# Minibinder mutations at a hydrogenase maturation protease surface

A proline at the start of a helix, flanked by a methionine and a glutamate, was the landmark of this site on the hydrogenase maturation protease from unclassified Verrucomicrobiota.

Target sequence: MLRHGVILKVPAVFMAKALIIGYGNPLRGDDGLGWHAARRLADVAATHDAGVLTCHQLMPELAQQISEVQTVVFVDAASEGPPGRLDWRRVEPQAGPVSFTHHVSLESLLGMAKELYGRSPQAFVVSIVGETFECGEDLSPAVRAALPALVKLVDDLLAGKT

Starting minibinder, 81 residues: GELEREIKMLKLNIELAEVVAKEAAKDLAEFREKAENAKDPKEKAKSFELYAKEIELYKDTLDQLFAHIRKHAEAIKRLLA

Modelled complex:
Amino acid sequence: MLRHGVILKVPAVFMAKALIIGYGNPLRGDDGLGWHAARRLADVAATHDAGVLTCHQLMPELAQQISEVQTVVFVDAASEGPPGRLDWRRVEPQAGPVSFTHHVSLESLLGMAKELYGRSPQAFVVSIVGETFECGEDLSPAVRAALPALVKLVDDLLAGKT
Amino acid sequence: GELEREIKMLKLNIELAEVVAKEAAKDLAEFREKAENAKDPKEKAKSFELYAKEIELYKDTLDQLFAHIRKHAEAIKRLLA
Repeated sequence: MLRHGVILKVPAVFMAKALIIGYGNPLRGDDGLGWHAARRLADVAATHDAGVLTCHQLMPELAQQISEVQTVVFVDAASEGPPGRLDWRRVEPQAGPVSFTHHVSLESLLGMAKELYGRSPQAFVVSIVGETFECGEDLSPAVRAALPALVKLVDDLLAGKT
Repeated sequence: GELEREIKMLKLNIELAEVVAKEAAKDLAEFREKAENAKDPKEKAKSFELYAKEIELYKDTLDQLFAHIRKHAEAIKRLLA
């Protein structure tokens, strides 16, 4: 069977198990959490045969990459709550039209993966509540102190422990 | 098929990249203003360093937008051929 480049192509023959995506602006204080976490997640990624990506903004083109994995873990700073609090949740794809006024949501990105590529992975977002988002490359002490727990949580999620 | 899916994805990427570029331009102005207004010499030097890095982010944002536009134009040419 030698057909390629059409809807009948089966790209899942060599799916990577997982993808870790840290995102945000590393020049805006705690908004750089995803970038700092990604650097600390190299060993976890190797253990789970996972890729690691960083980006400033979630772009629609990412939908193809996430459709090719079984599990995706997003890492992002949260803006609400007590600084340094570690949270996580499952993310479900949202069907329907996509509108871009400021950003693409995680749900919309997963929805695009399902709609355009026929698959959406199991998805989690892991966050630490930021203290400051001012110009700067450093994480606040409260956020930096929570990084080891974030690394362990990502490891547990990829291992199927909740 | 695959070509129409590519064209749709490129259009979505252009739309978001334009929004991101506008926000990056606002951020760049903020970084410059903070650097110009800093009073402490060490803080001022660090702030201009951050401003220079934000310029690189802005350049990267524009490069991504231009790449999407170029790829979209090429995909349209293939569709019409």

The binder's first helix laid M9, L12, N13 and L16 around that proline, target P60, and ran on toward target R28 and C135. Its second helix met target L27, H56 and E137.

Every interface here was generated by a model, and every effect on binding was predicted from those structures, not measured. Each candidate was made from the best design so far, called the template, and compared with it.

## N13→R, L16→A, V20→M and L50→Q

Together, N13→R, L16→A, V20→M and L50→Q scored below the starting design, which remained the template. Binder N13 had hydrogen-bonded to the backbone of target E61, and arginine did not. Alanine at 16 still reached target P60 and F100 but gave up M59, H103 and V104, while glutamine at 50 only grazed the loop where leucine had rested against target C135 and E137. Methionine at 20 added target M59. Thinner packing and the missing bond probably outweighed the additions, though no single mutation could be blamed.

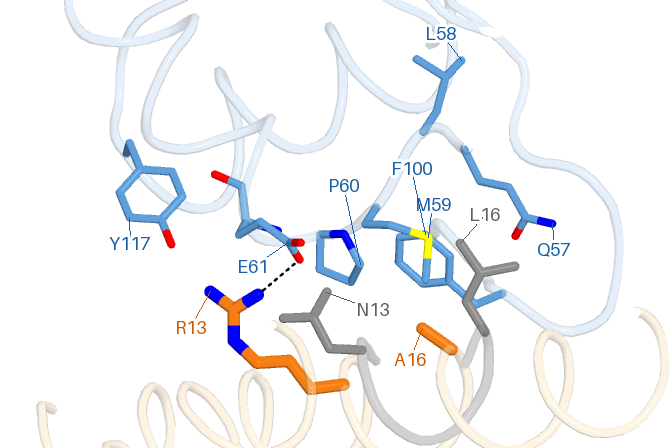
Binder L16→A and N13→R near target M59, P60, E61 and F100, with old side chains gray, new ones orange and target residues blue. Here and below, any dashes link polar atoms that lie close in one sampled model; the text goes by what most predictions agree on, which may be fewer bonds.

## H68→F

H68→F, in the second helix, brought a predicted gain and was carried forward. Histidine had only brushed target M59 and E61. Phenylalanine settled against that glutamate, and binder Q64 came into contact with target M59. The larger, nonpolar ring plausibly covered the carbon portion of the glutamate side chain more fully.

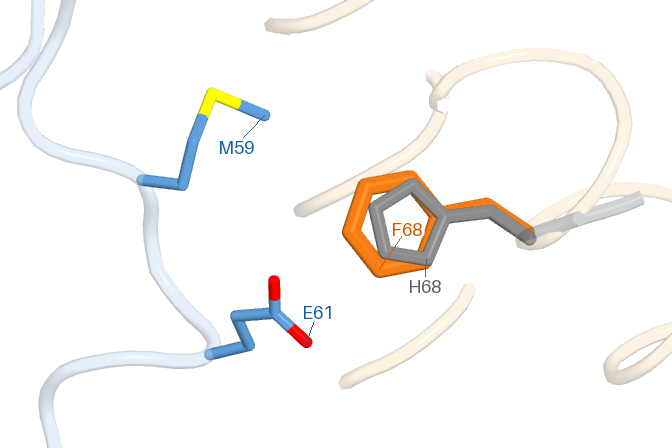
Binder H68→F beside target M59 and E61.

## L16→M

The L16→M candidate scored about level with the template and was not kept. Like leucine, methionine lay against target M59, P60, F100 and V104, but it traded target H103 for L58 and M112. Meanwhile, binder M9 and L12 slipped off target P60. The flexible side chain seemed to redistribute the packing without improving it.

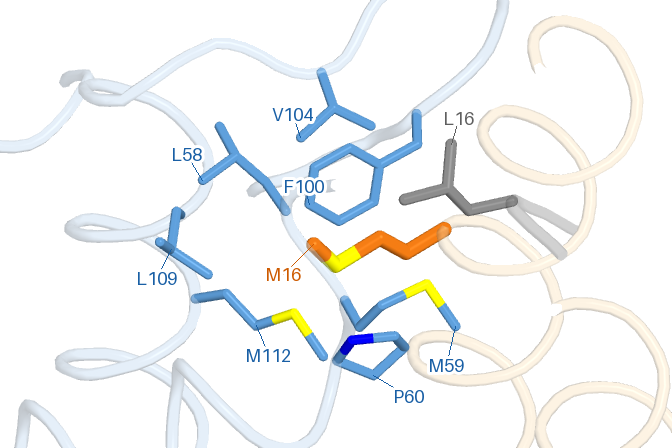
Binder L16→M among target L58, M59, P60, F100, V104 and M112.

## K8→E

With K8→E, the design was less likely to bind, by the model, so lysine stayed. This first-helix lysine had leaned on target L116, whereas glutamate found no lasting partner. Binder K8 had also paired with target E115 in the starting design, suggesting that a negative charge was poorly suited to this spot.

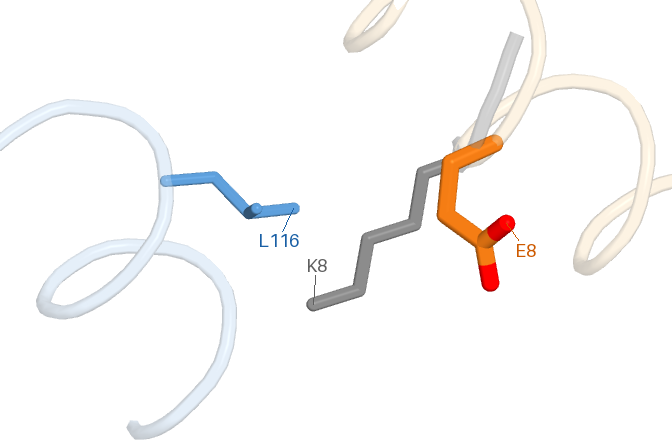
Binder K8→E next to target L116.

## E23→D

Shortening a first-helix acid with E23→D made no clear predicted difference, and the template stood. Glutamate had hydrogen-bonded to target H102, which aspartate scarcely reached. Either that bond contributed little, or keeping the negative charge was enough.

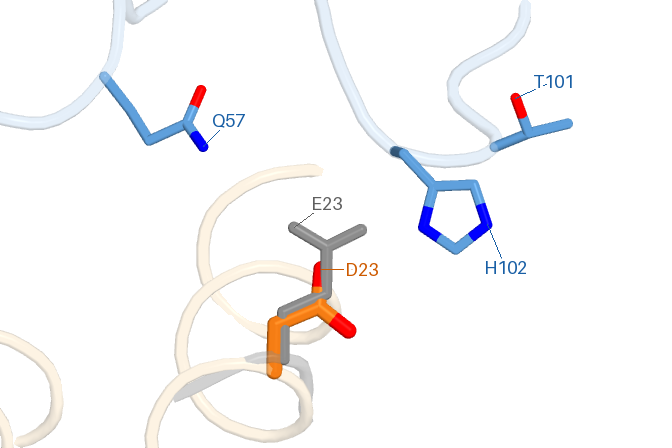
Binder E23→D with target Q57, T101 and H102.

## L16→N

L16→N scored roughly the same as the template and was set aside. Asparagine lost leucine's contact with target M59 but stayed against P60, F100, H103 and V104, and it hydrogen-bonded to the backbone of target L58 and V104. Burying a polar group usually carries a cost unless it finds partners, and these backbone bonds may have offset that cost.

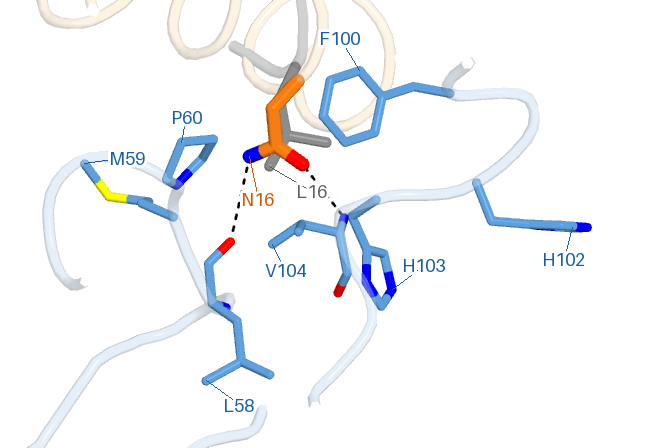
Binder L16→N among target L58, P60, F100, H103 and V104.

## E23→K, E30→K, L57→M and F68→L

Combining E23→K, E30→K, L57→M and F68→L produced a large predicted loss, and none was retained. Binder E23's hydrogen bond to target H102 and binder E30's salt bridge to target R28 both disappeared, leaving the new lysines near that positively charged arginine. In the second helix, leucine at 68 lost the ring's contact with target E61, while methionine at 57 kept target H56 and added L27. Repulsion and lost packing were both plausible causes, but this candidate could not separate them.

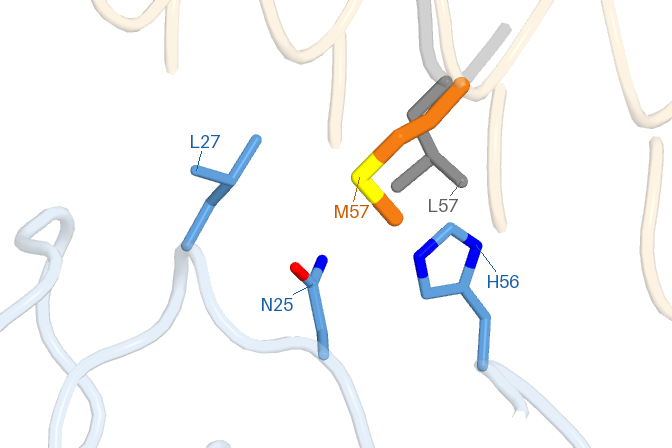
Binder L57→M near target N25, L27 and H56.

## L12→Y, L16→I, A25→K and K26→A

The candidate carrying L12→Y, L16→I, A25→K and K26→A, all in the first helix, scored above the template and replaced it. Tyrosine at 12 preserved leucine's contacts with target P60 and F100 and extended to M112. Isoleucine at 16 held target M59, P60, F100 and V104 but let go of H103. Binder positions 25 and 26 had no persistent contact before or after. Broader coverage of the hydrophobic patch by an aromatic ring was a reasonable explanation, although no mutation in this set was tested alone.

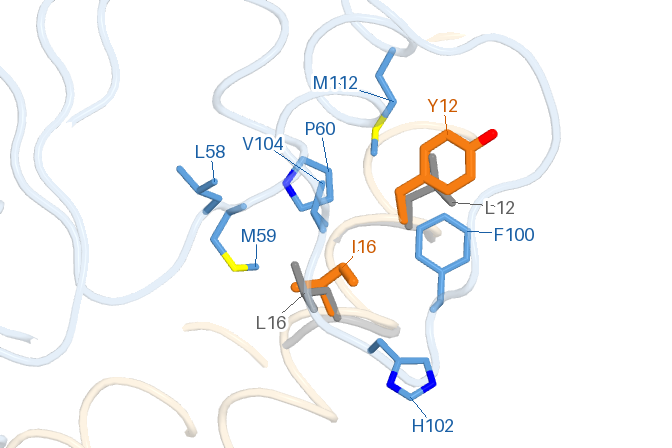
Binder L16→I and L12→Y with target M59, P60, F100, V104 and M112.

## F68→L

On its own, F68→L gave a predicted loss, so phenylalanine remained. Leucine failed to maintain the contact with target E61, and binder I16 also drew away from target V104. Since both histidine and leucine fared worse than phenylalanine, the position appeared to favor a side chain both large and nonpolar. This mutation may therefore have contributed to the earlier large loss.

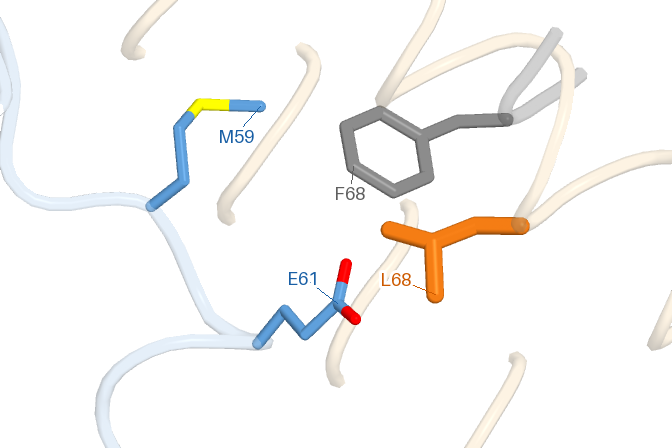
Binder F68→L beside target M59 and E61.

## E30→Q

Neutralizing a first-helix charge with E30→Q left the design about as likely to bind, by the model, and it was not adopted. Glutamate had formed a salt bridge with target R28 while sitting close to the negative target E134. Glutamine hydrogen-bonded to the same arginine, so a weaker attraction was perhaps balanced by relief from repulsion.

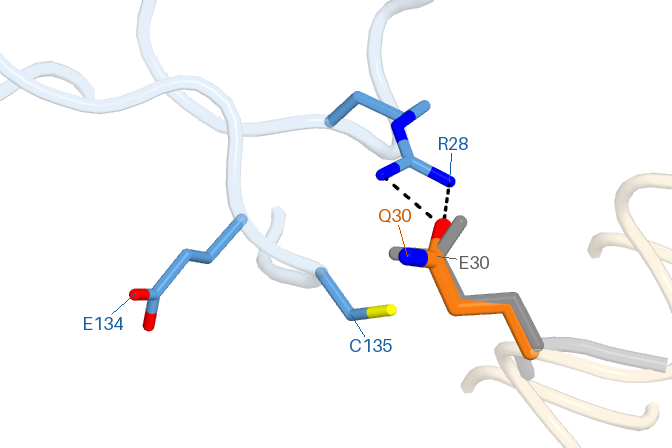
Binder E30→Q near target R28, E134 and C135.

## E30→R

Reversing that charge with E30→R yielded neither a clear predicted gain nor a loss, and glutamate stayed. Arginine inverted the old arrangement, pairing with target E134 and touching C135 while facing the like charge of target R28. Between opposite charges, either sign apparently met a similar compromise. That made E30→K a less convincing sole cause of the earlier large loss.

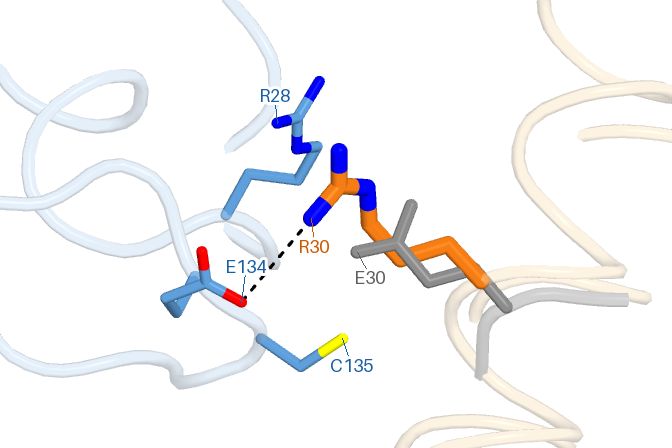
Binder E30→R near target R28, E134 and C135.

## K53→Y

K53→Y, in the second helix, scored below the template and was dropped. Both side chains rested against target L27, but only lysine formed a salt bridge with target E137. The nonpolar contact alone was seemingly no substitute for that charge pair.

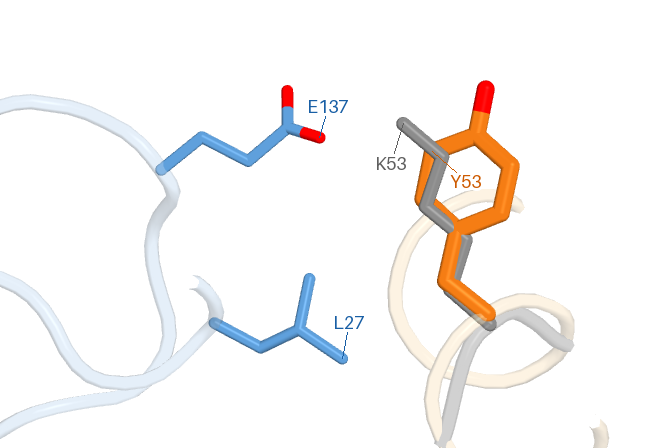
Binder K53→Y with target L27 and E137.

## N13→R, V20→I, K34→E and L57→A

N13→R, V20→I, K34→E and L57→A jointly made binding less likely, by the model, leaving the template unchanged. Arginine at 13 kept target P60 but lost both the packing and the backbone bond at target E61. Alanine at 57 hardly reached target H56, which leucine had covered. Binder positions 20 and 34 still met target Q57 and C135, respectively, while binder M9 and Y12 left target P60. The contacts pointed toward mutations 13 and 57, without isolating either.

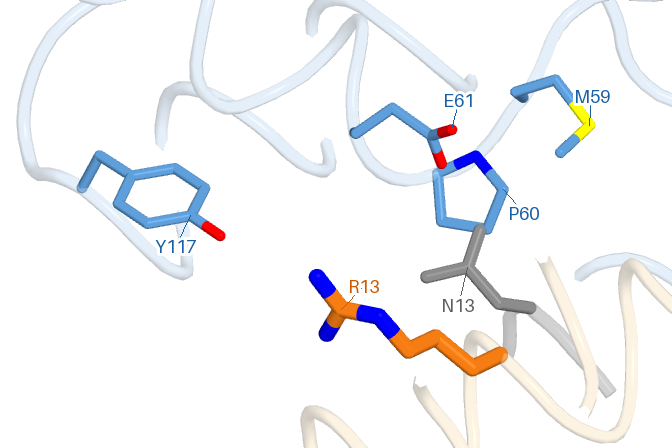
Binder N13→R near target M59, P60, E61 and Y117.

## A26→P

A26→P was a predicted gain and became part of the template. Neither residue made a lasting contact with the target, and proline usually disrupts a helix, so local contacts did not explain the result. Farther along the first helix, binder K11 gained a hydrogen bond to target S99 and binder M9 met target E61. Binder N13 exchanged its packing and backbone bond with that glutamate for a bond to its side chain. A subtle change in helix shape may have been responsible.

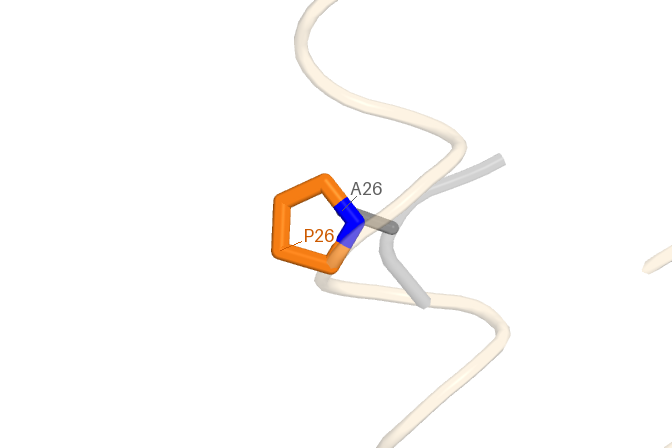
Binder A26→P, with no target residue close enough to be drawn.

## K11→Y

The K11→Y candidate scored on a par with the template and was not taken forward. Tyrosine lost lysine's hydrogen bonds to target S99 and the backbone of target V98, and binder E15 also parted from that serine. Binder Y12 picked up contact with target V98. The bonds to this loop were apparently dispensable, or the new packing compensated for them.

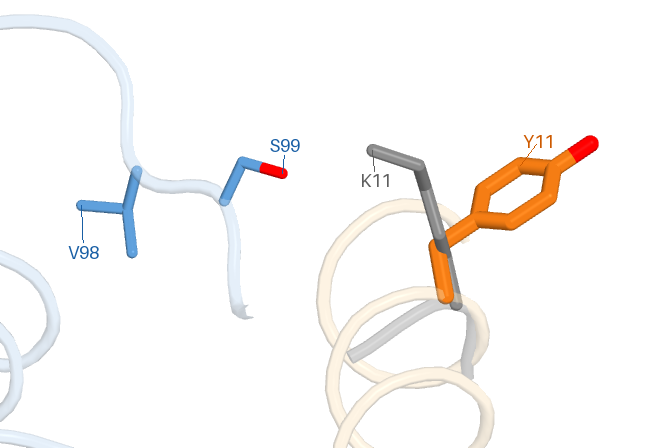
Binder K11→Y beside target V98 and S99.

## N13→A

Trimming the side chain with N13→A led to a predicted loss, and asparagine was kept. Alanine could not hydrogen-bond to target E61 and only skimmed P60, and binder M9 lost contact with both. Together with the arginine candidates, this suggested a need for a compact polar side chain able to bond with target E61.

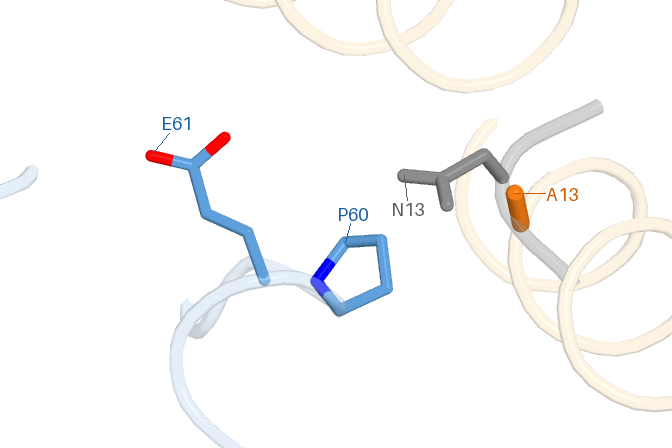
Binder N13→A beside target P60 and E61.

## The design with L12→Y, L16→I, A25→K, K26→P and H68→F

The best design overall was the A26→P candidate, whose proline had replaced the original lysine by way of alanine. It scored far above the start, and its interface was modelled with confidence.

Final sequence: GELEREIKMLKYNIEIAEVVAKEAKPDLAEFREKAENAKDPKEKAKSFELYAKEIELYKDTLDQLFAFIRKHAEAIKRLLA

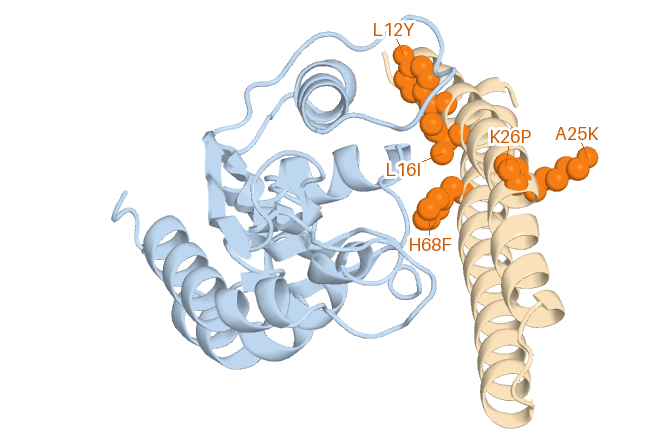
The whole final complex, with the target pale blue, the binder pale orange and side chains that differ from the start as orange spheres.

## What the predictions favored

The predictions favored close coverage of target M59, P60 and E61 from both helices, most clearly by a hydrogen-bonding asparagine at binder position 13 and a large nonpolar ring at 68. Binder Y12 and I16 covered target P60 and F100, though their benefit was seen only within a group of mutations. Position 16 also tolerated methionine, or asparagine with backbone partners. Proline at 26 was favored for reasons that remained uncertain.

Toward the edges, the model preferred lysine at binder position 8, near target L116, and at 53, opposite target E137. Binder D27, F31 and L57 engaged the region around target L27, R28 and H56, but were never mutated singly. Binder positions 11 and 30 accepted quite different side chains, and 23 accepted either acid.

The predictions argued against alanine at binder position 13, leucine at 68, glutamate at 8 and tyrosine at 53. On the weaker evidence of combined mutations, they also discouraged arginine at 13, alanine at 16 or 57, and crowding positive charges around target R28.